# Mutating an antibody Fv against a bacterial DUF4926 protein

The target was a small bacterial protein containing a DUF4926 domain, and the binder was an antibody Fv with chains VH and VL.

Target sequence: MKYSLLEVVKLQQDLPDFNLQQGDIGAIVEVYSNPYEAYEVEFCDTKGKTISLLTLKPEQLMPFLDT

Starting Fv: VH: EVQLVESGGGLVQPGRSLRLSCAASGFDIRRVSMHWVRQAPGKGLEWVSGIFVIRGSIGYADSVKGRFIISRDNAKNSLHLQMNSLRVEDTALYYCAKSPDLLAAILGLSSLYALDVWGQGTTVTVSS VL: QSVLTQPPSVSGAPGQRVTISCTGSSSFNIEDDYVHWYQQLPGTAPKLLIYDDSKRRSGVPDRFSGSKSGTSASLAITGLQAEDEADYYCQSFDDSLNAWVFGGGTRLTVL

Computed backbone of the complex, before any changes:
Amino acid sequence: MKYSLLEVVKLQQDLPDFNLQQGDIGAIVEVYSNPYEAYEVEFCDTKGKTISLLTLKPEQLMPFLDT
Amino acid sequence: EVQLVESGGGLVQPGRSLRLSCAASGFDIRRVSMHWVRQAPGKGLEWVSGIFVIRGSIGYADSVKGRFIISRDNAKNSLHLQMNSLRVEDTALYYCAKSPDLLAAILGLSSLYALDVWGQGTTVTVSS
Amino acid sequence: QSVLTQPPSVSGAPGQRVTISCTGSSSFNIEDDYVHWYQQLPGTAPKLLIYDDSKRRSGVPDRFSGSKSGTSASLAITGLQAEDEADYYCQSFDDSLNAWVFGGGTRLTVL
């Protein structure tokens, strides 16, 4: 698995249907391996309120630090 | 072991410049919002400037806009305040402060807008 | 002066309950924004007590509590002790100005 539970990540692409853009910050709250590697990611707005909880593939994410 | 240590304060004449530094230890400065808060002698707390962890947005109090420049040095894990065109009313104890860690805030265990750790401050005196 | 209004001083005897108010203004009300509270002992840096209106920071005694109703927030201290003598500040964030805002502070005297 590329990312761990409770890891902080950045979105690697825009997701306009969910009002999210590249560089938006979230945390891994669930890890899935079946049928494929995927992550439940909780995104927050600038006030720290949860704005989206999405299932994303590893290629849609990047580490928060150390690109 | 989380610690913030301010430096660079001193006595300067009006119109001159100073650069404040805040050395951070025990955490990564990139994972939190960082702030300068000042307190004039016998007065209350006044927020001066901050770098917010989300997208690195920067804010300034109206009283310092155009004169003060906040920055951070990720390699040195430090926060800085370049204070130009100093005025007598800038005389204060300048604190460095940080928000809680970004993960804790995302999980609802803390707040990105609270200031949970403060340094001891560095004194700036602007006088003729 | 301050966007957030606090009484300049409050007092109480040991063991009593005191409250400190924090009220927004016409330009910034706090109804939809979180309020945080700080204690500043004489000669020391501020210390976060309460965040997000009512949540106690780890290690803060439960005799400190926060609440918010409408446009006013309140810090309550029960079982007042001599070491509670300090200055107390409320703080919020003004999204329209992208600015952290502090109340003017309240000096608590323990009689």

Residues are numbered sequentially along each chain, not by an antibody scheme, and binder residues carry the prefix VH or VL. The target site comprised a mostly hydrophobic face of strands (L6, V8, I25, G26, A27, V29, E42 and C44), a loop running from D45 to G48, and F64 and L65 near the C-terminus. All structures and binding effects described here were computed, and none was measured.

In the starting model, CDR-H3 laid VH L102, VH L103 and VH I106 across the strands, while VH Y113 hydrogen-bonded to the backbone of target T46. VH R30 and VH R31 rested against target L65, and VH I54 against target I25. Salt bridges joined VH R55 to target D24 and VL D33 to target K47. This Fv was the first working design, and each variant was compared with the working design from which it was made.

## VH L102Y

VH L102Y, in CDR-H3, reduced predicted binding. The leucine had sat among target V8, I25 and F64, whereas the tyrosine variant could not be placed reliably on the target. A rigid ring with a polar hydroxyl probably fitted this nonpolar patch less well than a smaller aliphatic side chain. Leucine was retained.

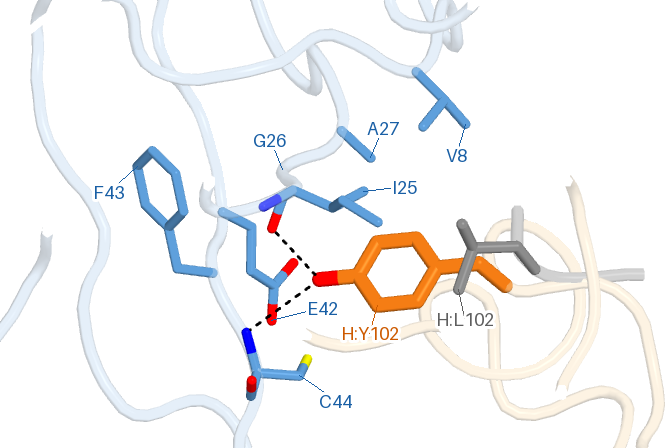
VH L102Y near target V8, I25 and A27, with the old side chain in gray, the new one in orange and target residues in blue. Each close-up shows one of several predicted models, with close polar atoms joined by dashes; the description keeps to bonds found in a majority of the models.

## VH I54L and VH L112P

The variant combining VH I54L and VH L112P came out ahead in the prediction. In CDR-H2, the new leucine kept the isoleucine's contact with target I25 and also reached T46. In CDR-H3, VH L112 had only grazed target T46, but proline lay against K47 and G48. Elsewhere, VH R55 gained contact with target T46, and VH I106 with target I25.

Proline restricts the backbone and may have held CDR-H3 in a shape suited to the target loop, although this variant could not separate the two mutations. Both entered the working design.

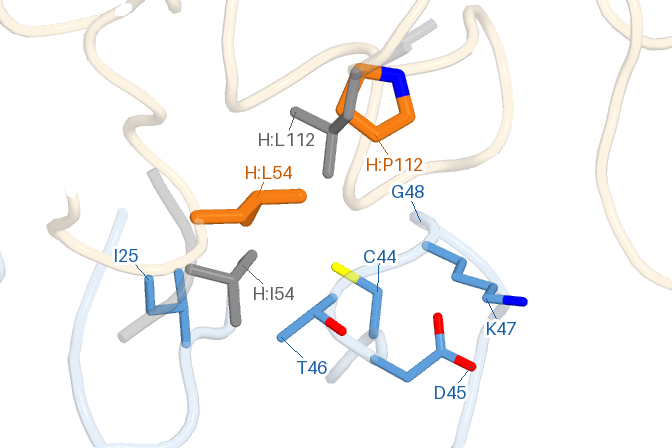
VH I54L and VH L112P beside target I25 and the stretch from C44 to G48.

## VL D33N

With VL D33N, in CDR-L1, predicted binding was essentially unchanged. The aspartate had formed a salt bridge with target K47, and the neutral asparagine made only a glancing contact with that lysine. The charge pair apparently contributed little, as is common where water competes for both partners. The working design kept the aspartate.

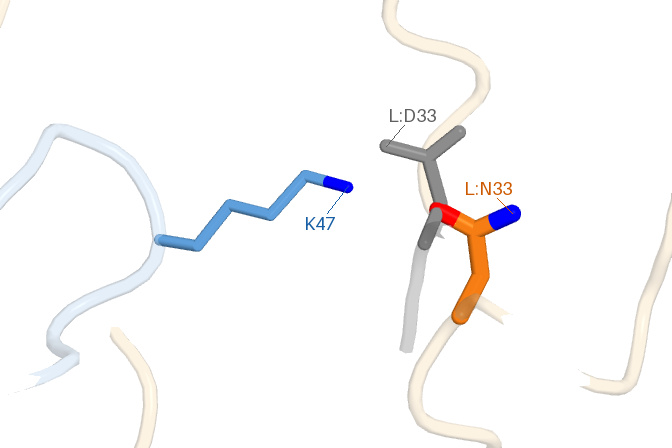
VL D33N next to target K47.

## VH R30W

Predicted affinity was lower with VH R30W, in CDR-H1. Arginine had leaned on target L65, and tryptophan touched F64 as well, so the contacts did not explain the loss. A large hydrophobic ring may have been poorly suited to the edge of the site. The mutation was dropped.

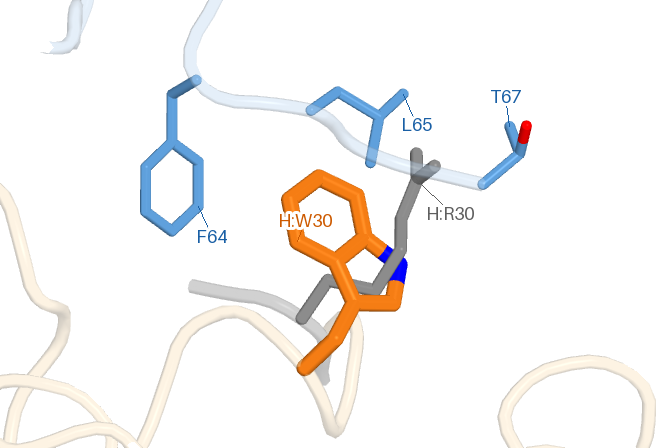
VH R30W with target F64, L65 and T67.

## VH L103I and VH I106F

Together, VH L103I and VH I106F were predicted to impair binding severely. In CDR-H3, VH L103 had covered target L6 and V8, and VH I106 had spanned target V8, I25, G26, A27 and C44. The variant had no dependable binding geometry.

Glycine and alanine let a partner come close to the target backbone, which may have left no room for phenylalanine. Altered branching at VH 103 could also have contributed. Neither mutation was kept.

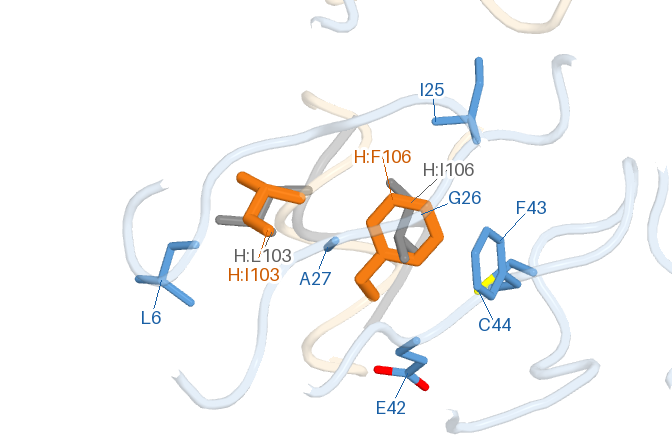
VH L103I and VH I106F over target L6, I25, G26, A27 and C44.

## VH R31K and VH I106K

VH R31K paired with VH I106K came out far behind in the prediction. VH R31, in CDR-H1, had only brushed target V8 in the working design, while VH I106 had occupied the middle of the strand face. With both lysines present, the complex was too uncertain to interpret. Burying a charge at VH 106 seemed a likelier cause than the conservative exchange at VH 31, though neither was isolated. The pair was discarded.

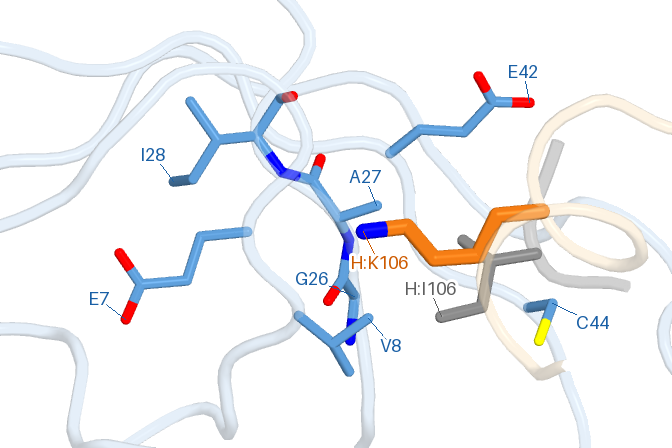
VH I106K, laid onto the earlier design's pose, near target V8, G26, A27, E42 and C44.

## VH L102D and VH P112I

Predicted binding was greatly reduced by VH L102D with VH P112I. The leucine had contacted target V8 and F64, and the proline target K47 and G48, but no reliable arrangement emerged for their replacements. Aspartate would be costly to strip of water against a nonpolar patch, and removing proline could have loosened CDR-H3. Either or both might have been responsible, and the working design stayed as it was.

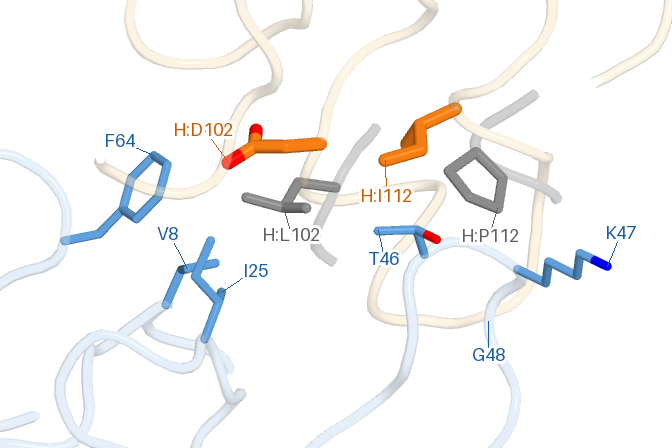
VH L102D and VH P112I with target V8, I25, F64, K47 and G48.

## VH I106D

VH I106D alone gave a much lower predicted affinity. Isoleucine had covered target V8, I25, G26, A27 and C44, and with aspartate the Fv had no well-defined position. A short, charged side chain presumably gave up that hydrophobic cover, and nearby target E42 may have repelled it. Isoleucine was retained.

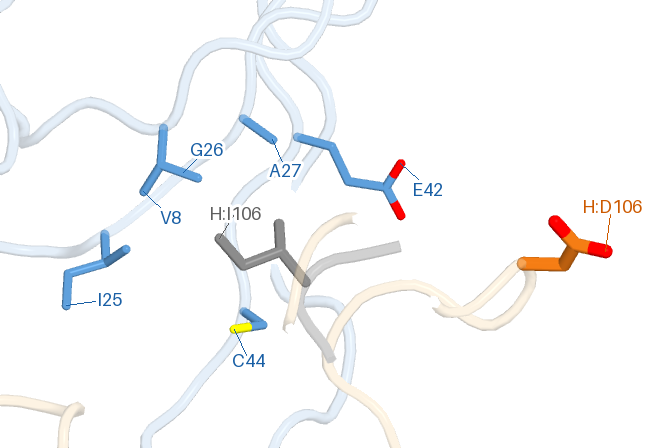
VH I106D, superimposed on the earlier design's pose, among target I25, G26, A27, E42 and C44.

## VH I106F

On its own, VH I106F also fell far behind in the prediction and was not kept. The isoleucine's fit over target G26, A27 and their neighbours again gave way to an uncertain complex. Phenylalanine was therefore sufficient for a large predicted loss, leaving the effect of the earlier VH L103I unknown. Because phenylalanine is itself hydrophobic, size and shape appeared to matter here too.

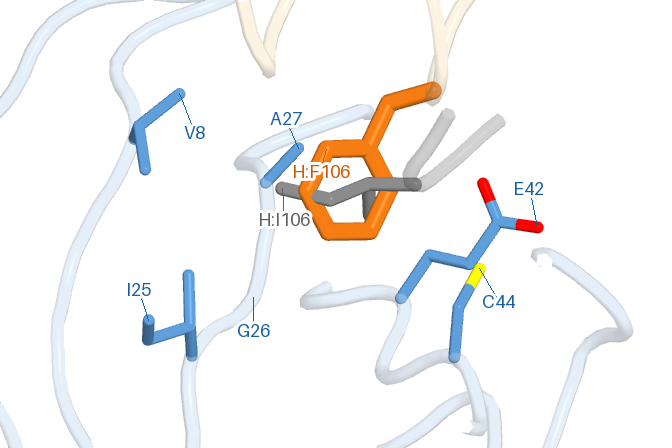
VH I106F facing target V8, I25, G26, A27 and C44.

## VH R30F and VH L102S

The combination of VH R30F and VH L102S was predicted to impair binding sharply. Previously, the arginine had touched target L65 and the leucine target V8 and F64. The variant's placement was too doubtful to assign new contacts. Serine was probably too small and polar to replace leucine, but an aromatic residue at VH 30 had already fared poorly, so the loss may have been shared. Both mutations were set aside.

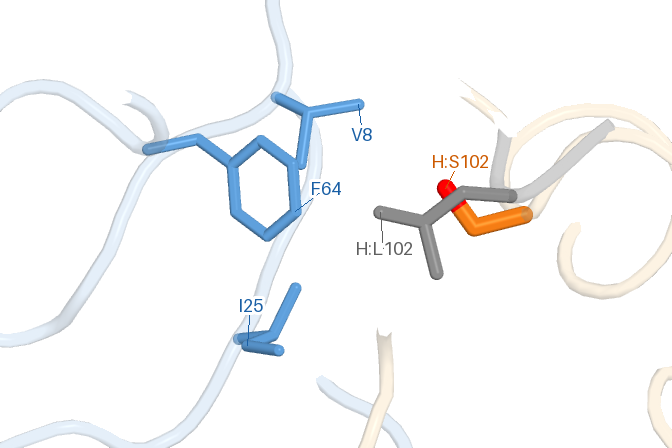
VH L102S, laid onto the earlier design's pose, beside target V8, I25 and F64.

## VH L54I and VH S99A

Predicted affinity was far lower when the reversion VH L54I was combined with VH S99A. Leucine at VH 54 had contacted target I25 and T46, whereas isoleucine kept only T46, and VH L102 picked up target I25. VH 99, in CDR-H3, had no persistent target contact as either serine or alanine.

These modest shifts did not account for the size of the loss. An indirect effect of VH S99A on loop shape was possible but unproven. Neither mutation was carried forward.

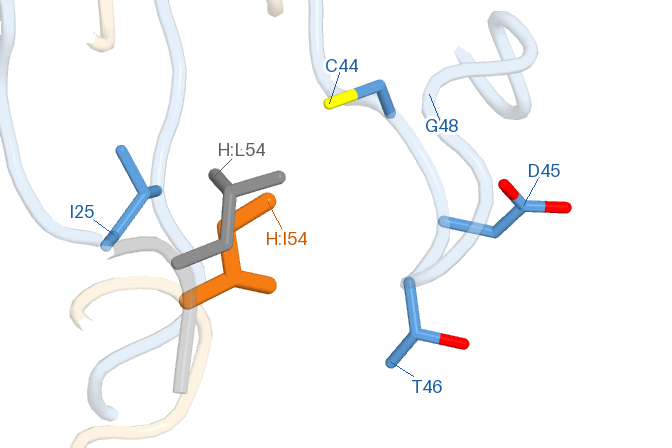
VH L54I near target I25, C44 and T46.

## VH L102I

VH L102I improved predicted binding. Leucine had touched target V8 and F64 in the working design, and isoleucine held on to both while adding I25. The two side chains have the same size, but isoleucine branches closer to the backbone. That shape seemed to fill the patch better, without the bulk of tyrosine or the polarity of aspartate and serine. The mutation joined the working design.

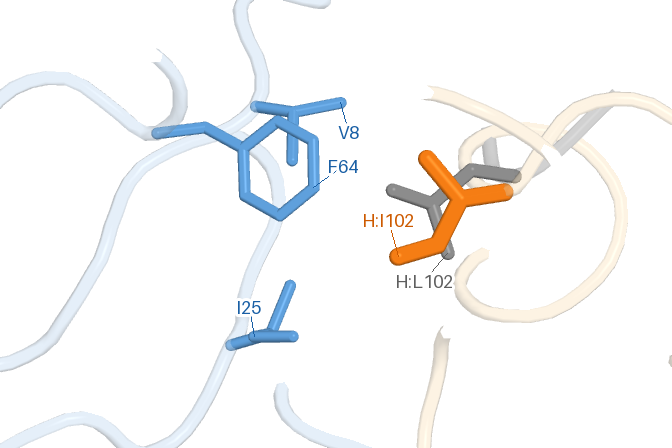
VH L102I among target V8, I25 and F64.

## VH L54I

As a single mutation, VH L54I came out behind in the prediction. In the updated working design, the leucine lay against target C44 and T46, and isoleucine again reached only T46. Other contacts moved too: VH I102 lost target I25, VH I106 lost target V8, and VH P112 shifted from target K47 to G48. VH R55 regained its salt bridge with target D24, which was evidently not enough to compensate.

Leucine was kept, since it appeared to help seat the neighbouring CDR-H3. The same exchange of isomers thus had opposite predicted effects at VH 54 and VH 102.

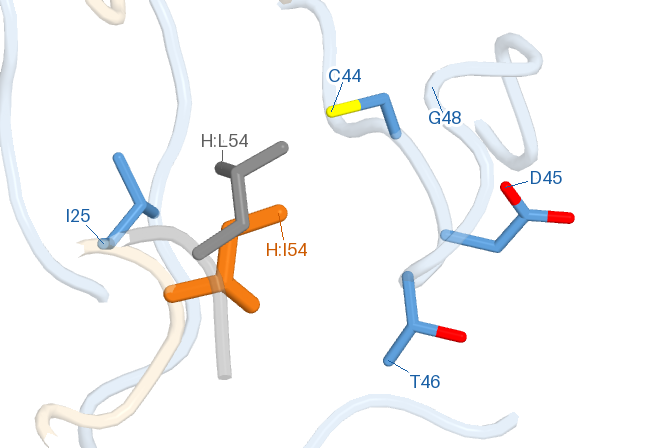
VH L54I alongside target I25, C44, D45 and T46.

## VH R30F and VH L107H

VH R30F with VH L107H strongly reduced predicted binding. The arginine had rested on target L65, while the CDR-H3 leucine had lightly skimmed target L6, A27, V29 and E42. No trustworthy placement was found for the variant. A polar histidine ring may have disturbed the hydrophobic stretch next to VH I106, but its effect could not be separated from that of VH R30F. The working design took neither.

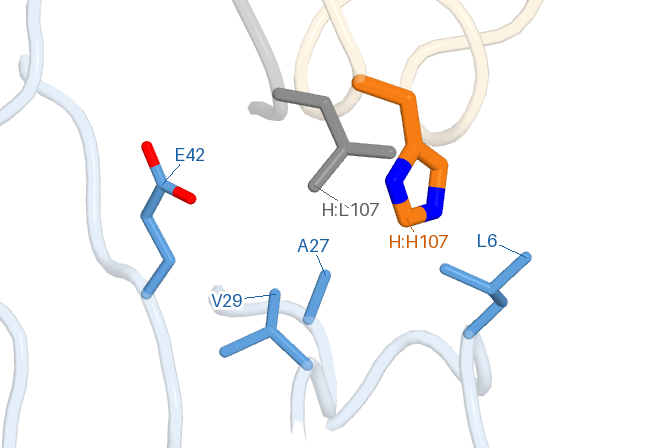
VH L107H, superimposed on the earlier design's pose, near target L6, A27, V29 and E42.

## VH G56D and VH A105V

Predicted affinity was higher with VH G56D and VH A105V. VH 56, in CDR-H2, made no lasting target contact before or after. In CDR-H3, the alanine had grazed target C44 and G48, and valine grazed only G48. VH Y113 lost its packing against target T46, and VL D33 its salt bridge with target K47.

The contacts did not explain the gain. Either mutation might have steadied its loop, since both narrow the conformations available to the backbone. Both were carried forward.

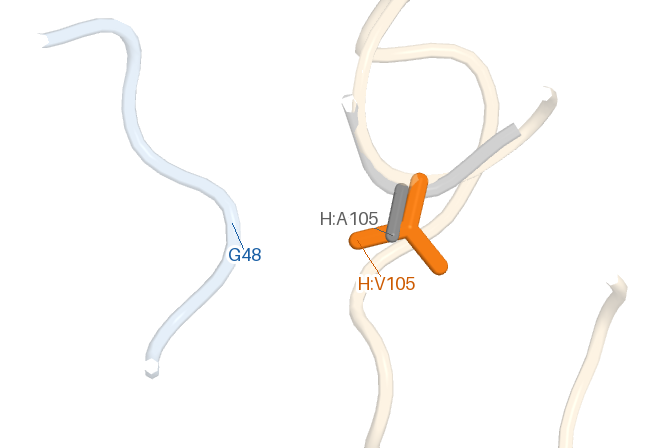
VH A105V next to target G48.

## The final design

The best design overall carried VH I54L, VH G56D, VH L102I, VH A105V and VH L112P, with VL unchanged. It came out far ahead of the starting Fv in the prediction, and its interface was modelled with confidence.

Final Fv: VH: EVQLVESGGGLVQPGRSLRLSCAASGFDIRRVSMHWVRQAPGKGLEWVSGIFVLRDSIGYADSVKGRFIISRDNAKNSLHLQMNSLRVEDTALYYCAKSPDILAVILGLSSPYALDVWGQGTTVTVSS VL: QSVLTQPPSVSGAPGQRVTISCTGSSSFNIEDDYVHWYQQLPGTAPKLLIYDDSKRRSGVPDRFSGSKSGTSASLAITGLQAEDEADYYCQSFDDSLNAWVFGGGTRLTVL

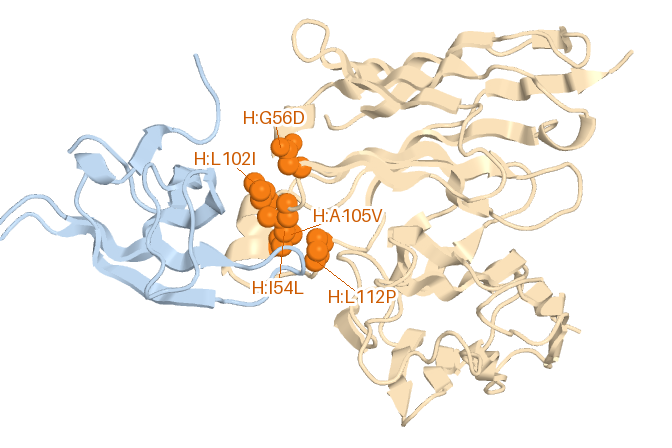
The whole final complex, with the target in pale blue, the binder in pale orange and side chains that differ from the start as orange spheres.

## What the target wanted from a binder

The predictions favored medium-sized aliphatic side chains from CDR-H3 on the strand face: VH I102 against target V8, I25 and F64, VH L103 against target L6 and V8, and VH I106 against target G26, A27, E42 and C44. Branching mattered, with isoleucine preferred at VH 102 and leucine at VH 54, where it met target C44 and T46.

Along the target loop, the favored design set VH R55 against T46 and gathered VH P112, VH Y113 and VL D95 around K47, with neither original salt bridge remaining. VH P112, VH D56 and VH V105 were supported only as members of paired mutations.

The predictions disfavored phenylalanine or aspartate at VH 106, tyrosine at VH 102, and tryptophan in place of VH R30, which lay on target L65. Paired mutations also argued, less directly, against lysine at VH 106, small polar or charged residues at VH 102, phenylalanine at VH 30 and histidine at VH 107. Overall, they favored refining the shape of the hydrophobic centre while keeping charge and aromatic bulk out of it.